Designing a minibinder for a bacterial DUF721 protein

How does one small protein cover both a greasy patch and a cluster of mixed charges? That is the problem posed by this site on a bacterial DUF721 domain-containing protein. Its helices present leucine, valine and phenylalanine, while nearby strands carry acidic and basic side chains close together.

The target sequence: MKRLSDVLGTVFADGDVPNAARANMVMRQWPTAVGEILGQHSVADRYDHGVLWVEASGSAWAQEIRMSQGAILERLNEMAGEQLFREIRVLHRSRKPEMLR

The starting binder, 82 residues long: HEDEDDSEDARRRRRVERFLYEQLYILRQAAKRIRSKKQKRRVIKALRKLIKFAKNNKYYNKTIEKIVKTFEKLLEAVKEAQ

Here is the predicted structure of the unmutated complex.
């Protein structure tokens, strides 16, 4: 008699939705992955097929994240326990800072 | 469409999608840990509520549709498990 966990493993074997679900749980830990300061100036926004979209509160913070992409990806994938994040794309808003709050 | 990812509606839609992805992960983990009929009923009830919420959501889209289909597969697996 199969355990429920075995049946669930079959239902959720490999797929875009299960991967995105795991990725979104890791994204909740964004400040842990980038450190408190970068975490206060950026937000993990969306995951799509290995790509993490991040919004930063200015071009300088965006560039910091881009320069650190390799280290951030390694950290995120450690947190995920698998190679889930392949690339980080960073957008910065040109809006007034108070709109980001 | 992609030029408008920055709109208020697009941000709200993305938050709904993130919420549903998070709930799917949580409920998958809860389903793995079912050890009693009471736990089974609680997982089923939560799944039905989430499916109804998602299908009736004003931001319903192809992404949400895929998440709903996955919720439905999880629901059926839990209902058929012993």
């Amino acid at each position: 008699m199969k355990r429920l966990s075995d049946v669930l493993g079959t239902v959720f074997a490999d797929g875009d939705v299960p991967n995105a679900a795991r990725a979104n749980m890791v994204m909740r830990q964004w400040p842990t992955a980038v450190g408190e300061i970068l975490g206060q100036h950026s937000v993990a926004d969306r995951y799509d097929h290995g790509v993490l979209w991040v919004e930063a509160s200015g071009s300088a913070w965006a560039q910091e994240i881009r320069m650190s992409q390799g280290a951030i990806l390694e950290r995120l994938n450690e947190m995920a326990g698998e190679q889930l994040f392949r690339e980080i794309r960073v957008l910065h808003r040109s809006r007034k800072p108070e709109m980001l709050r | 469409h992609e030029d408008e990812d920055d709109s208020e509606d697009a941000r709200r839609r993305r938050r709904v999608e993130r919420f549903l992805y998070e709930q799917l992960y949580i409920l998958r983990q809860a389903a793995k840990r079912i050890r009693s009929k009471k736990q089974k009923r609680r997982v089923i009830k939560a799944l039905r509520k989430l499916i109804k919420f998602a299908k009736n959501n004003k931001y319903y889209n192809k992404t949400i549709e895929k998440i709903v289909k996955t919720f439905e597969k999880l629901l059926e697996a839990v209902k058929e498990a012993q």

All structures and outcomes here are in silico predictions, reflecting a model's view of the interface rather than measurements.

At the start, the binder's first helix sets Arg14 against target Asp45 and lays Tyr21 and Tyr25 along a target helix. Its third helix covers hydrophobic residues, including target Leu4, Leu8 and Phe12. Each candidate is made from the best design so far and compared with it.

What does E22D+L74A do? The modelled interaction barely changes, and neither substitution is kept. In the binder's first helix, the shorter Asp22 retains the salt bridge to target Arg28 but stops packing against that residue and Met25. In the third, Ala74 still touches target Phe12 but loses Leu8. New contacts, such as binder Ala31 with target Leu8, may compensate.

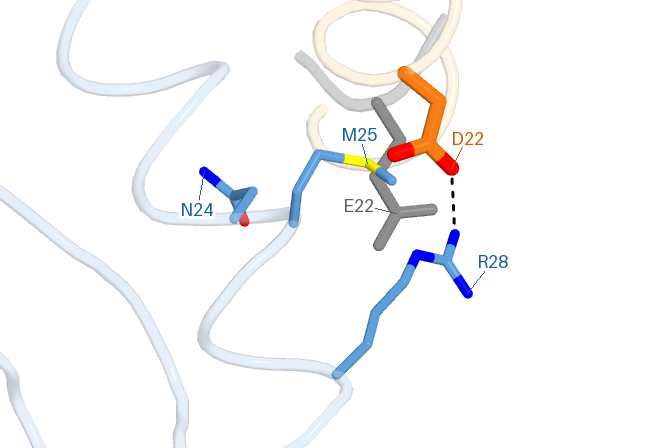
E22D near target Asn24, Met25 and Arg28, with the old side chain gray, the new one orange and target residues blue. Each close-up shows one of several predicted models, with close polar atoms joined by dashes; the text counts only contacts that most of the models share.

How about E4Y+I34A? The modelled interaction gets much stronger, and this becomes the best design so far. Binder Glu4, in a loop, had no steady partner, whereas Tyr4 hydrogen-bonds to target Asp45 and rests against Trp53 and Leu91. Shortening binder loop residue Ile34 gives up target Leu4, while binder Arg18 gains a salt bridge to target Asp45. Tyrosine's combination of ring and hydroxyl plausibly suits this mixed surface, though the two substitutions are not tested separately.

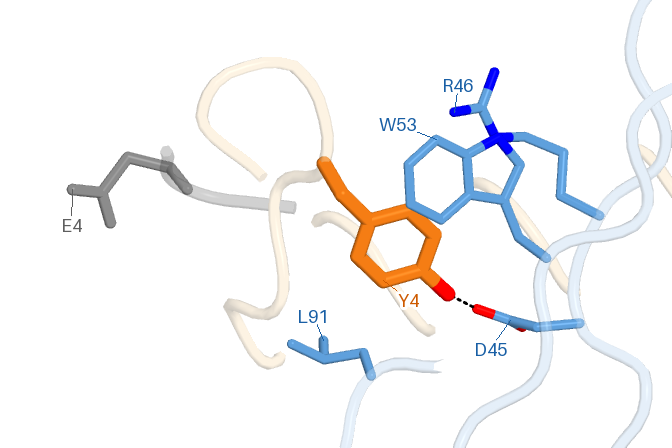
E4Y with target Asp45, Arg46, Trp53 and Leu91, the old binder laid onto the new pose.

Does K40R make a difference? Hardly any in the calculation, so lysine stays. Either positive side chain, projecting from the binder's second helix, only grazes target Leu4.

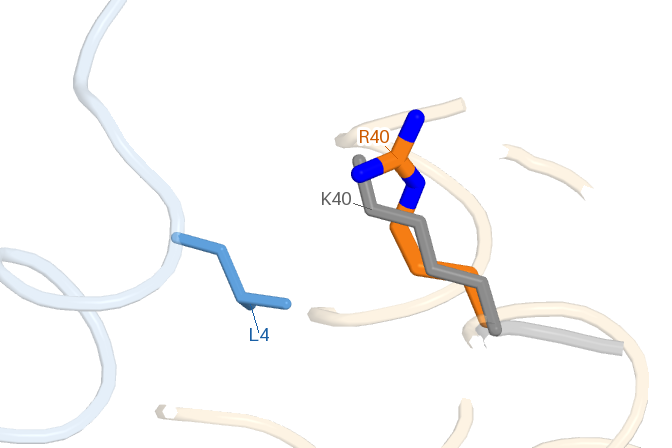
K40R beside target Leu4.

What happens with E22I? The prediction holds level, and the substitution is set aside. Binder Glu22 now lies against target Met25 and Arg28 without its original salt bridge. Isoleucine keeps those neighbors and adds target Asn24, but the extra contact brings no clear benefit.

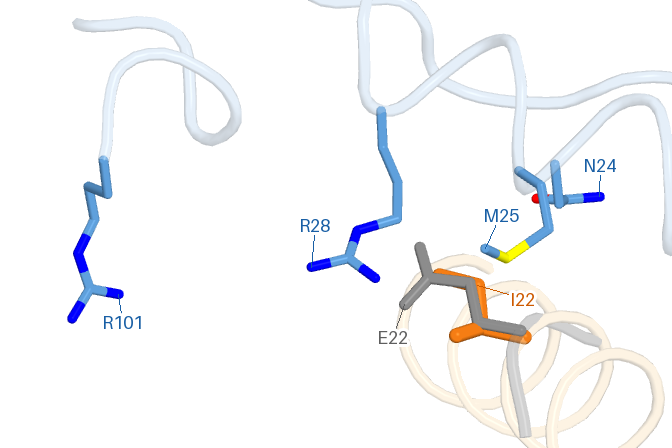
E22I among target Asn24, Met25, Arg28 and Arg101.

How does R15A+Y21F fare? It is disfavored by the calculation and dropped. In the binder's first helix, Phe21 meets target Val17, Ala20, Ala21 and Asn24 just as tyrosine did. Removing binder Arg15 ends a faint contact with target Glu98, and binder Arg18 stops packing against target Asp45. These modest shifts do not settle which substitution is responsible.

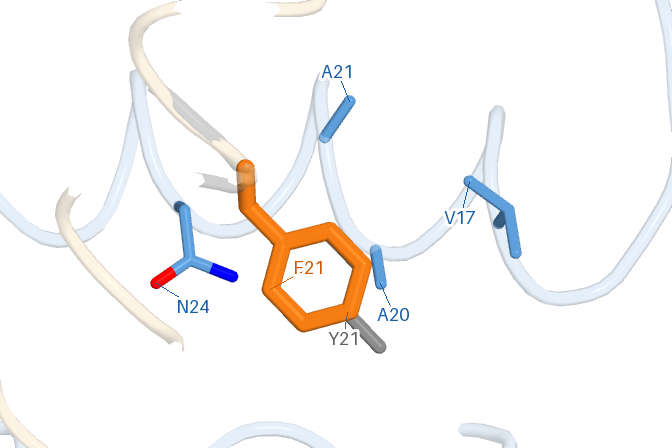
Y21F against target Val17, Ala20, Ala21 and Asn24.

What about Y4F+E22D? The modelled interaction gets far weaker, and the pair is discarded. The binder can no longer be placed reliably, so there are no new contacts to read. Phenylalanine lacks the hydroxyl that binder Tyr4 offered target Asp45, and aspartate has less reach toward target Met25 and Arg28. Since E22D was tolerated in an earlier pair, the lost hydroxyl is a reasonable but unproven suspect.

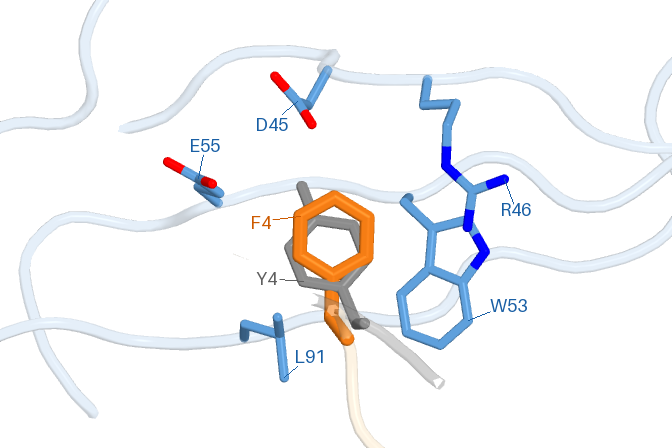
Y4F with target Asp45, Arg46, Trp53, Glu55 and Leu91.

What does E22V bring? A stronger modelled interaction, and it is carried forward. Binder Val22 touches target Asn24 as well as glutamate's partners, Met25 and Arg28. Isoleucine reached the same residues without a gain, so removing the charge cannot be the whole explanation. The smaller valine may simply fit this space better.

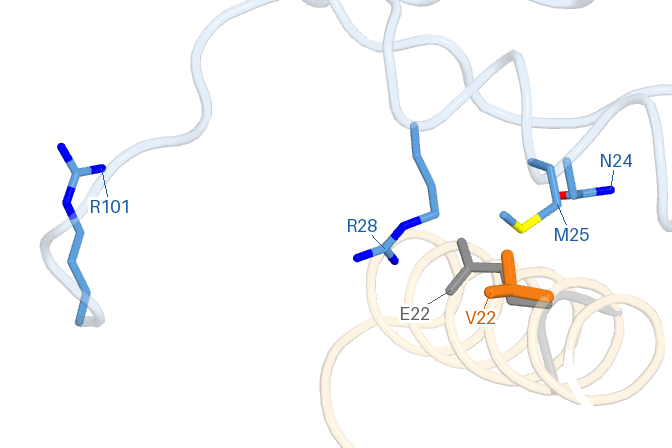
E22V among target Asn24, Met25, Arg28 and Arg101.

Where does Y21F+K45R lead? To much the same prediction, so neither is adopted. The ring at binder position 21 keeps its contacts, and position 45 in the second helix has no lasting partner as lysine or arginine. Binder Leu24 picks up target Ala21 without evident effect.

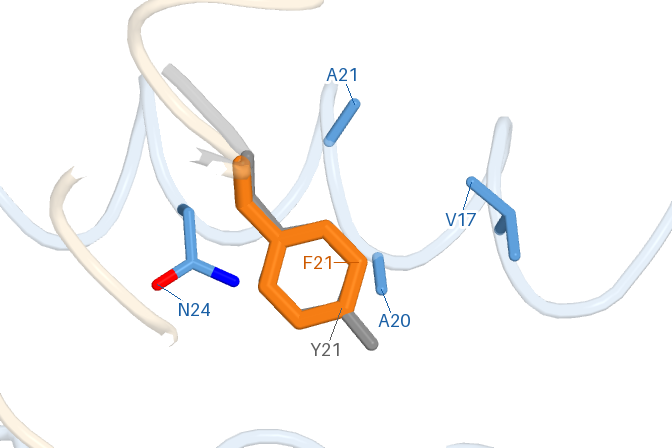
Y21F beside target Val17, Ala20, Ala21 and Asn24.

How does the calculation treat R28N+K66Q? With near indifference, and the design stays as it is. In the binder's first helix, Asn28 loses arginine's hydrogen bonds to the backbone of target Leu8 and Phe12 but still leans on Phe12. Binder position 66, in the third helix, only brushes target Val17 either way. Those hydrogen bonds appear dispensable.

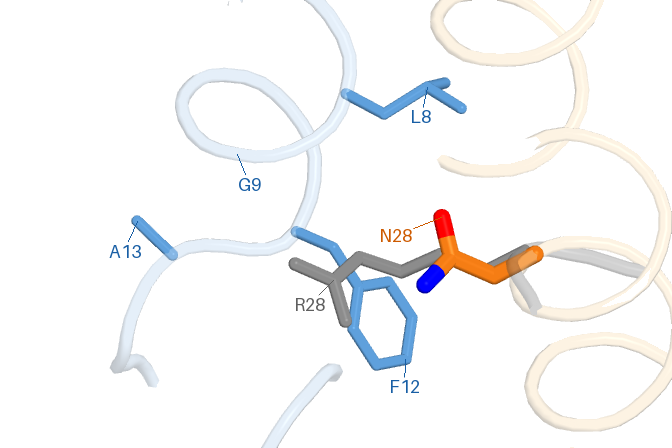
R28N near target Leu8, Gly9, Phe12 and Ala13.

What follows from R18K+T70I? The modelled interaction weakens, and both are left behind. Binder Arg18 held target Asp45 through a salt bridge, packing and a backbone hydrogen bond, while lysine only hydrogen-bonds to the backbone of target Ala44. Binder Arg14 also loses its salt bridge to target Glu55. Ile70, in the binder's third helix, keeps threonine's contacts with target Phe12 and Val17, so the likelier cause is losing arginine's broad head group, which can engage several acceptors at once.

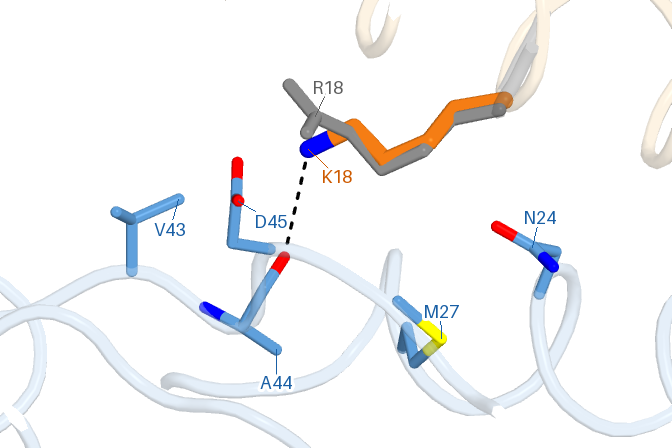
R18K with target Asn24, Met27, Val43, Ala44 and Asp45.

And Y21F alone? The modelled interaction is essentially unchanged, and tyrosine stays. Both rings cover target Val17, Ala20, Ala21 and Asn24, so the hydroxyl seems unnecessary here. This also points toward R15A as the source of the earlier loss with R15A+Y21F.

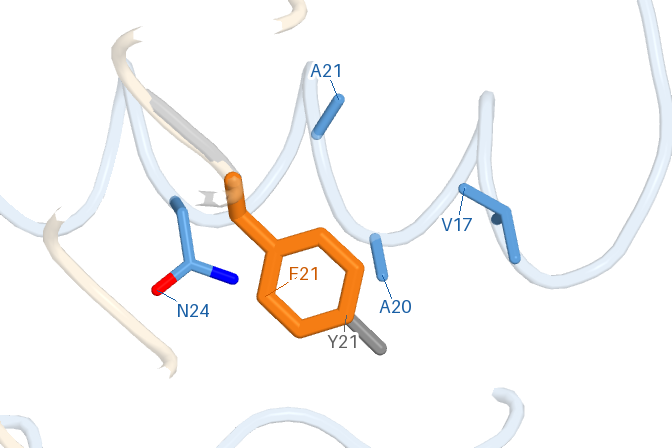
Y21F facing target Val17, Ala20, Ala21 and Asn24.

What comes of D6E+Y21A? The calculation strongly disfavors it and finds no dependable binding arrangement, so it is rejected. Binder Asp6, early in the first helix, had no steady contact to lose. Alanine at binder position 21, however, removes the ring that spanned the target helix from Val17 to Asn24, and that missing bulk probably matters more.

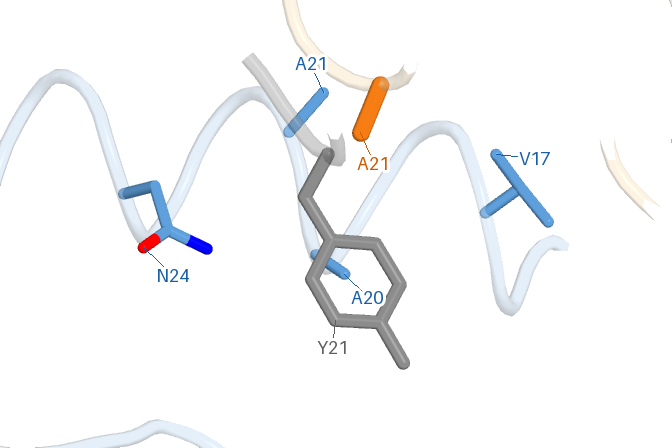
Y21A against target Val17, Ala20, Ala21 and Asn24.

Does I26L+V78L shift the prediction? Not appreciably, and the pair is passed over. Binder position 26, in the first helix, only skims target Met25 with either side chain. In the third helix, the longer Leu78 turns a marginal touch of target Leu4 into steady packing, to no clear advantage.

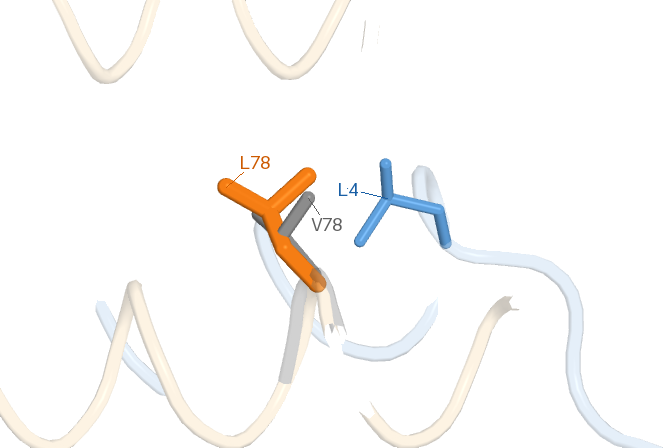
V78L beside target Leu4.

How about R14I+V78L? The modelled interaction becomes much weaker, and the candidate is dropped. Binder Ile14 still touches target Arg46 but cannot replace arginine's salt bridges to Asp45 and Glu55. Binder Arg18 loses its own bridge to target Asp45 too. Leu78 again meets target Leu4 and was tolerated before, which implicates the loss of binder Arg14.

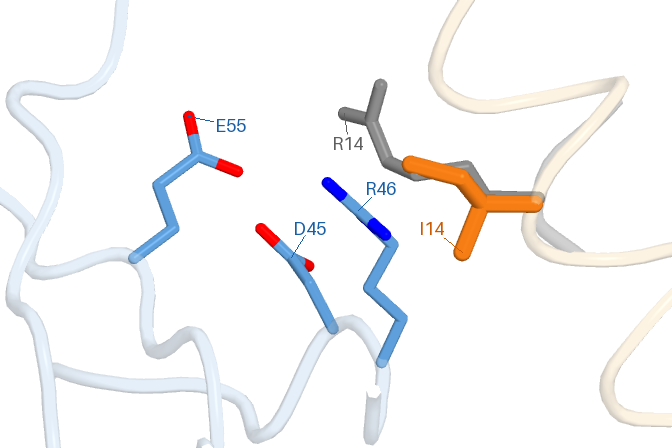
R14I with target Asp45, Arg46 and Glu55.

What does D6P+R28M do? It is favored by the calculation and becomes the best design so far. Binder Met28 gives up the backbone hydrogen bonds but stays against target Phe12, and binder Leu24 gains target Ala21. Flexible, nonpolar methionine may suit the Phe12 ring. Binder Pro6, like the aspartate it replaces, has no steady target partner, though it could shape the start of the first helix. Either substitution might account for the gain.

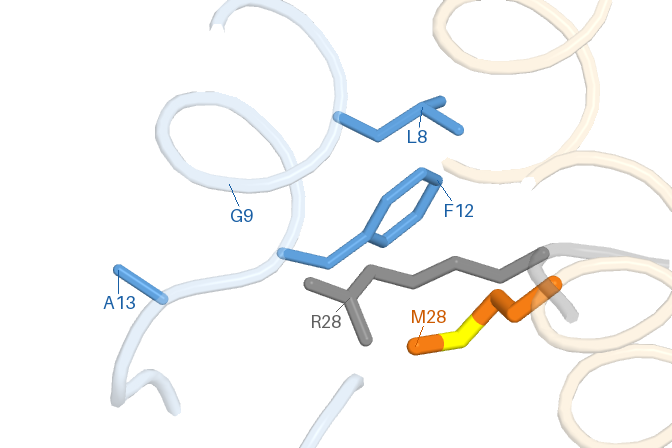
R28M near target Leu8, Gly9, Phe12 and Ala13.

How does V22I+A81S turn out? The modelled interaction gets weaker, so it is not retained. Binder Ile22 trades target Asn24 for Met25 while keeping Arg28, and binder Arg18 loses its salt bridge to target Asp45. Ser81, in the third helix, still touches target Leu4 but brings a polar group to a greasy neighbor. The result fits the earlier preference for valine, although serine may contribute.

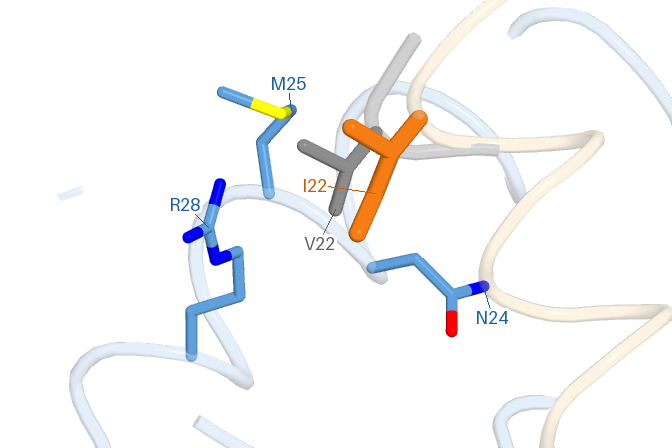
V22I among target Asn24, Met25 and Arg28.

What is the effect of E65R? The prediction stays about where it was, and glutamate remains. This position in the binder's third helix makes no sustained contact with the target with either charge.

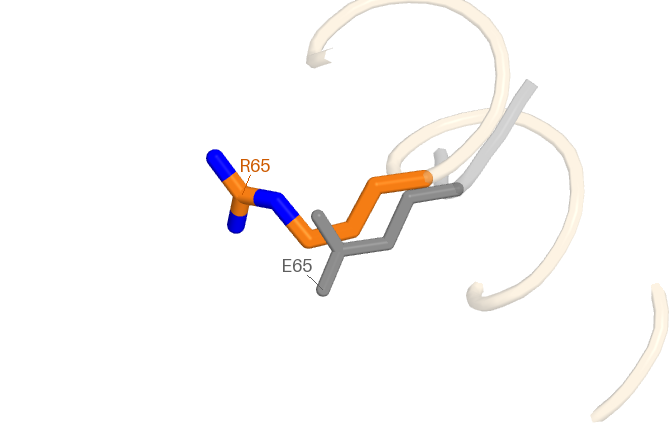
E65R, with no target residue close enough to be drawn.

The best design overall carries E4Y+D6P+E22V+R28M+I34A. Its predicted interaction is far stronger than the starting binder's, and its interface is modelled with confidence.

Its sequence: HEDYDPSEDARRRRRVERFLYVQLYILMQAAKRARSKKQKRRVIKALRKLIKFAKNNKYYNKTIEKIVKTFEKLLEAVKEAQ

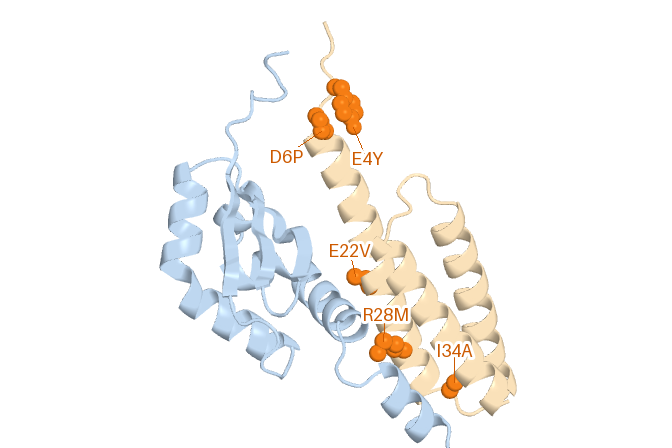
The whole final complex, with the target pale blue, the binder pale orange and side chains that differ from the start as orange spheres.

So what does this target want? Along its strands, the predictions favor arginines at binder positions 14 and 18, both paired with target Asp45, alongside binder Arg11 bridging to target Glu55. They also favor the designs carrying binder Tyr4, although its contacts are no longer steady in the final model.

Along the target's helices, the predictions favor an aromatic ring at binder position 21, a compact valine at 22, and methionine at 28 in company with proline at 6. Binder Tyr25 covers target Ala21, Arg22 and Met25, while binder Thr70, Leu74 and Ala81 line the hydrophobic patch. The changes to avoid, inferred from paired substitutions, are replacing binder Arg14, Arg15 or Arg18, stripping the hydroxyl from Tyr4, removing the ring at 21, and combining isoleucine at 22 with serine at 81.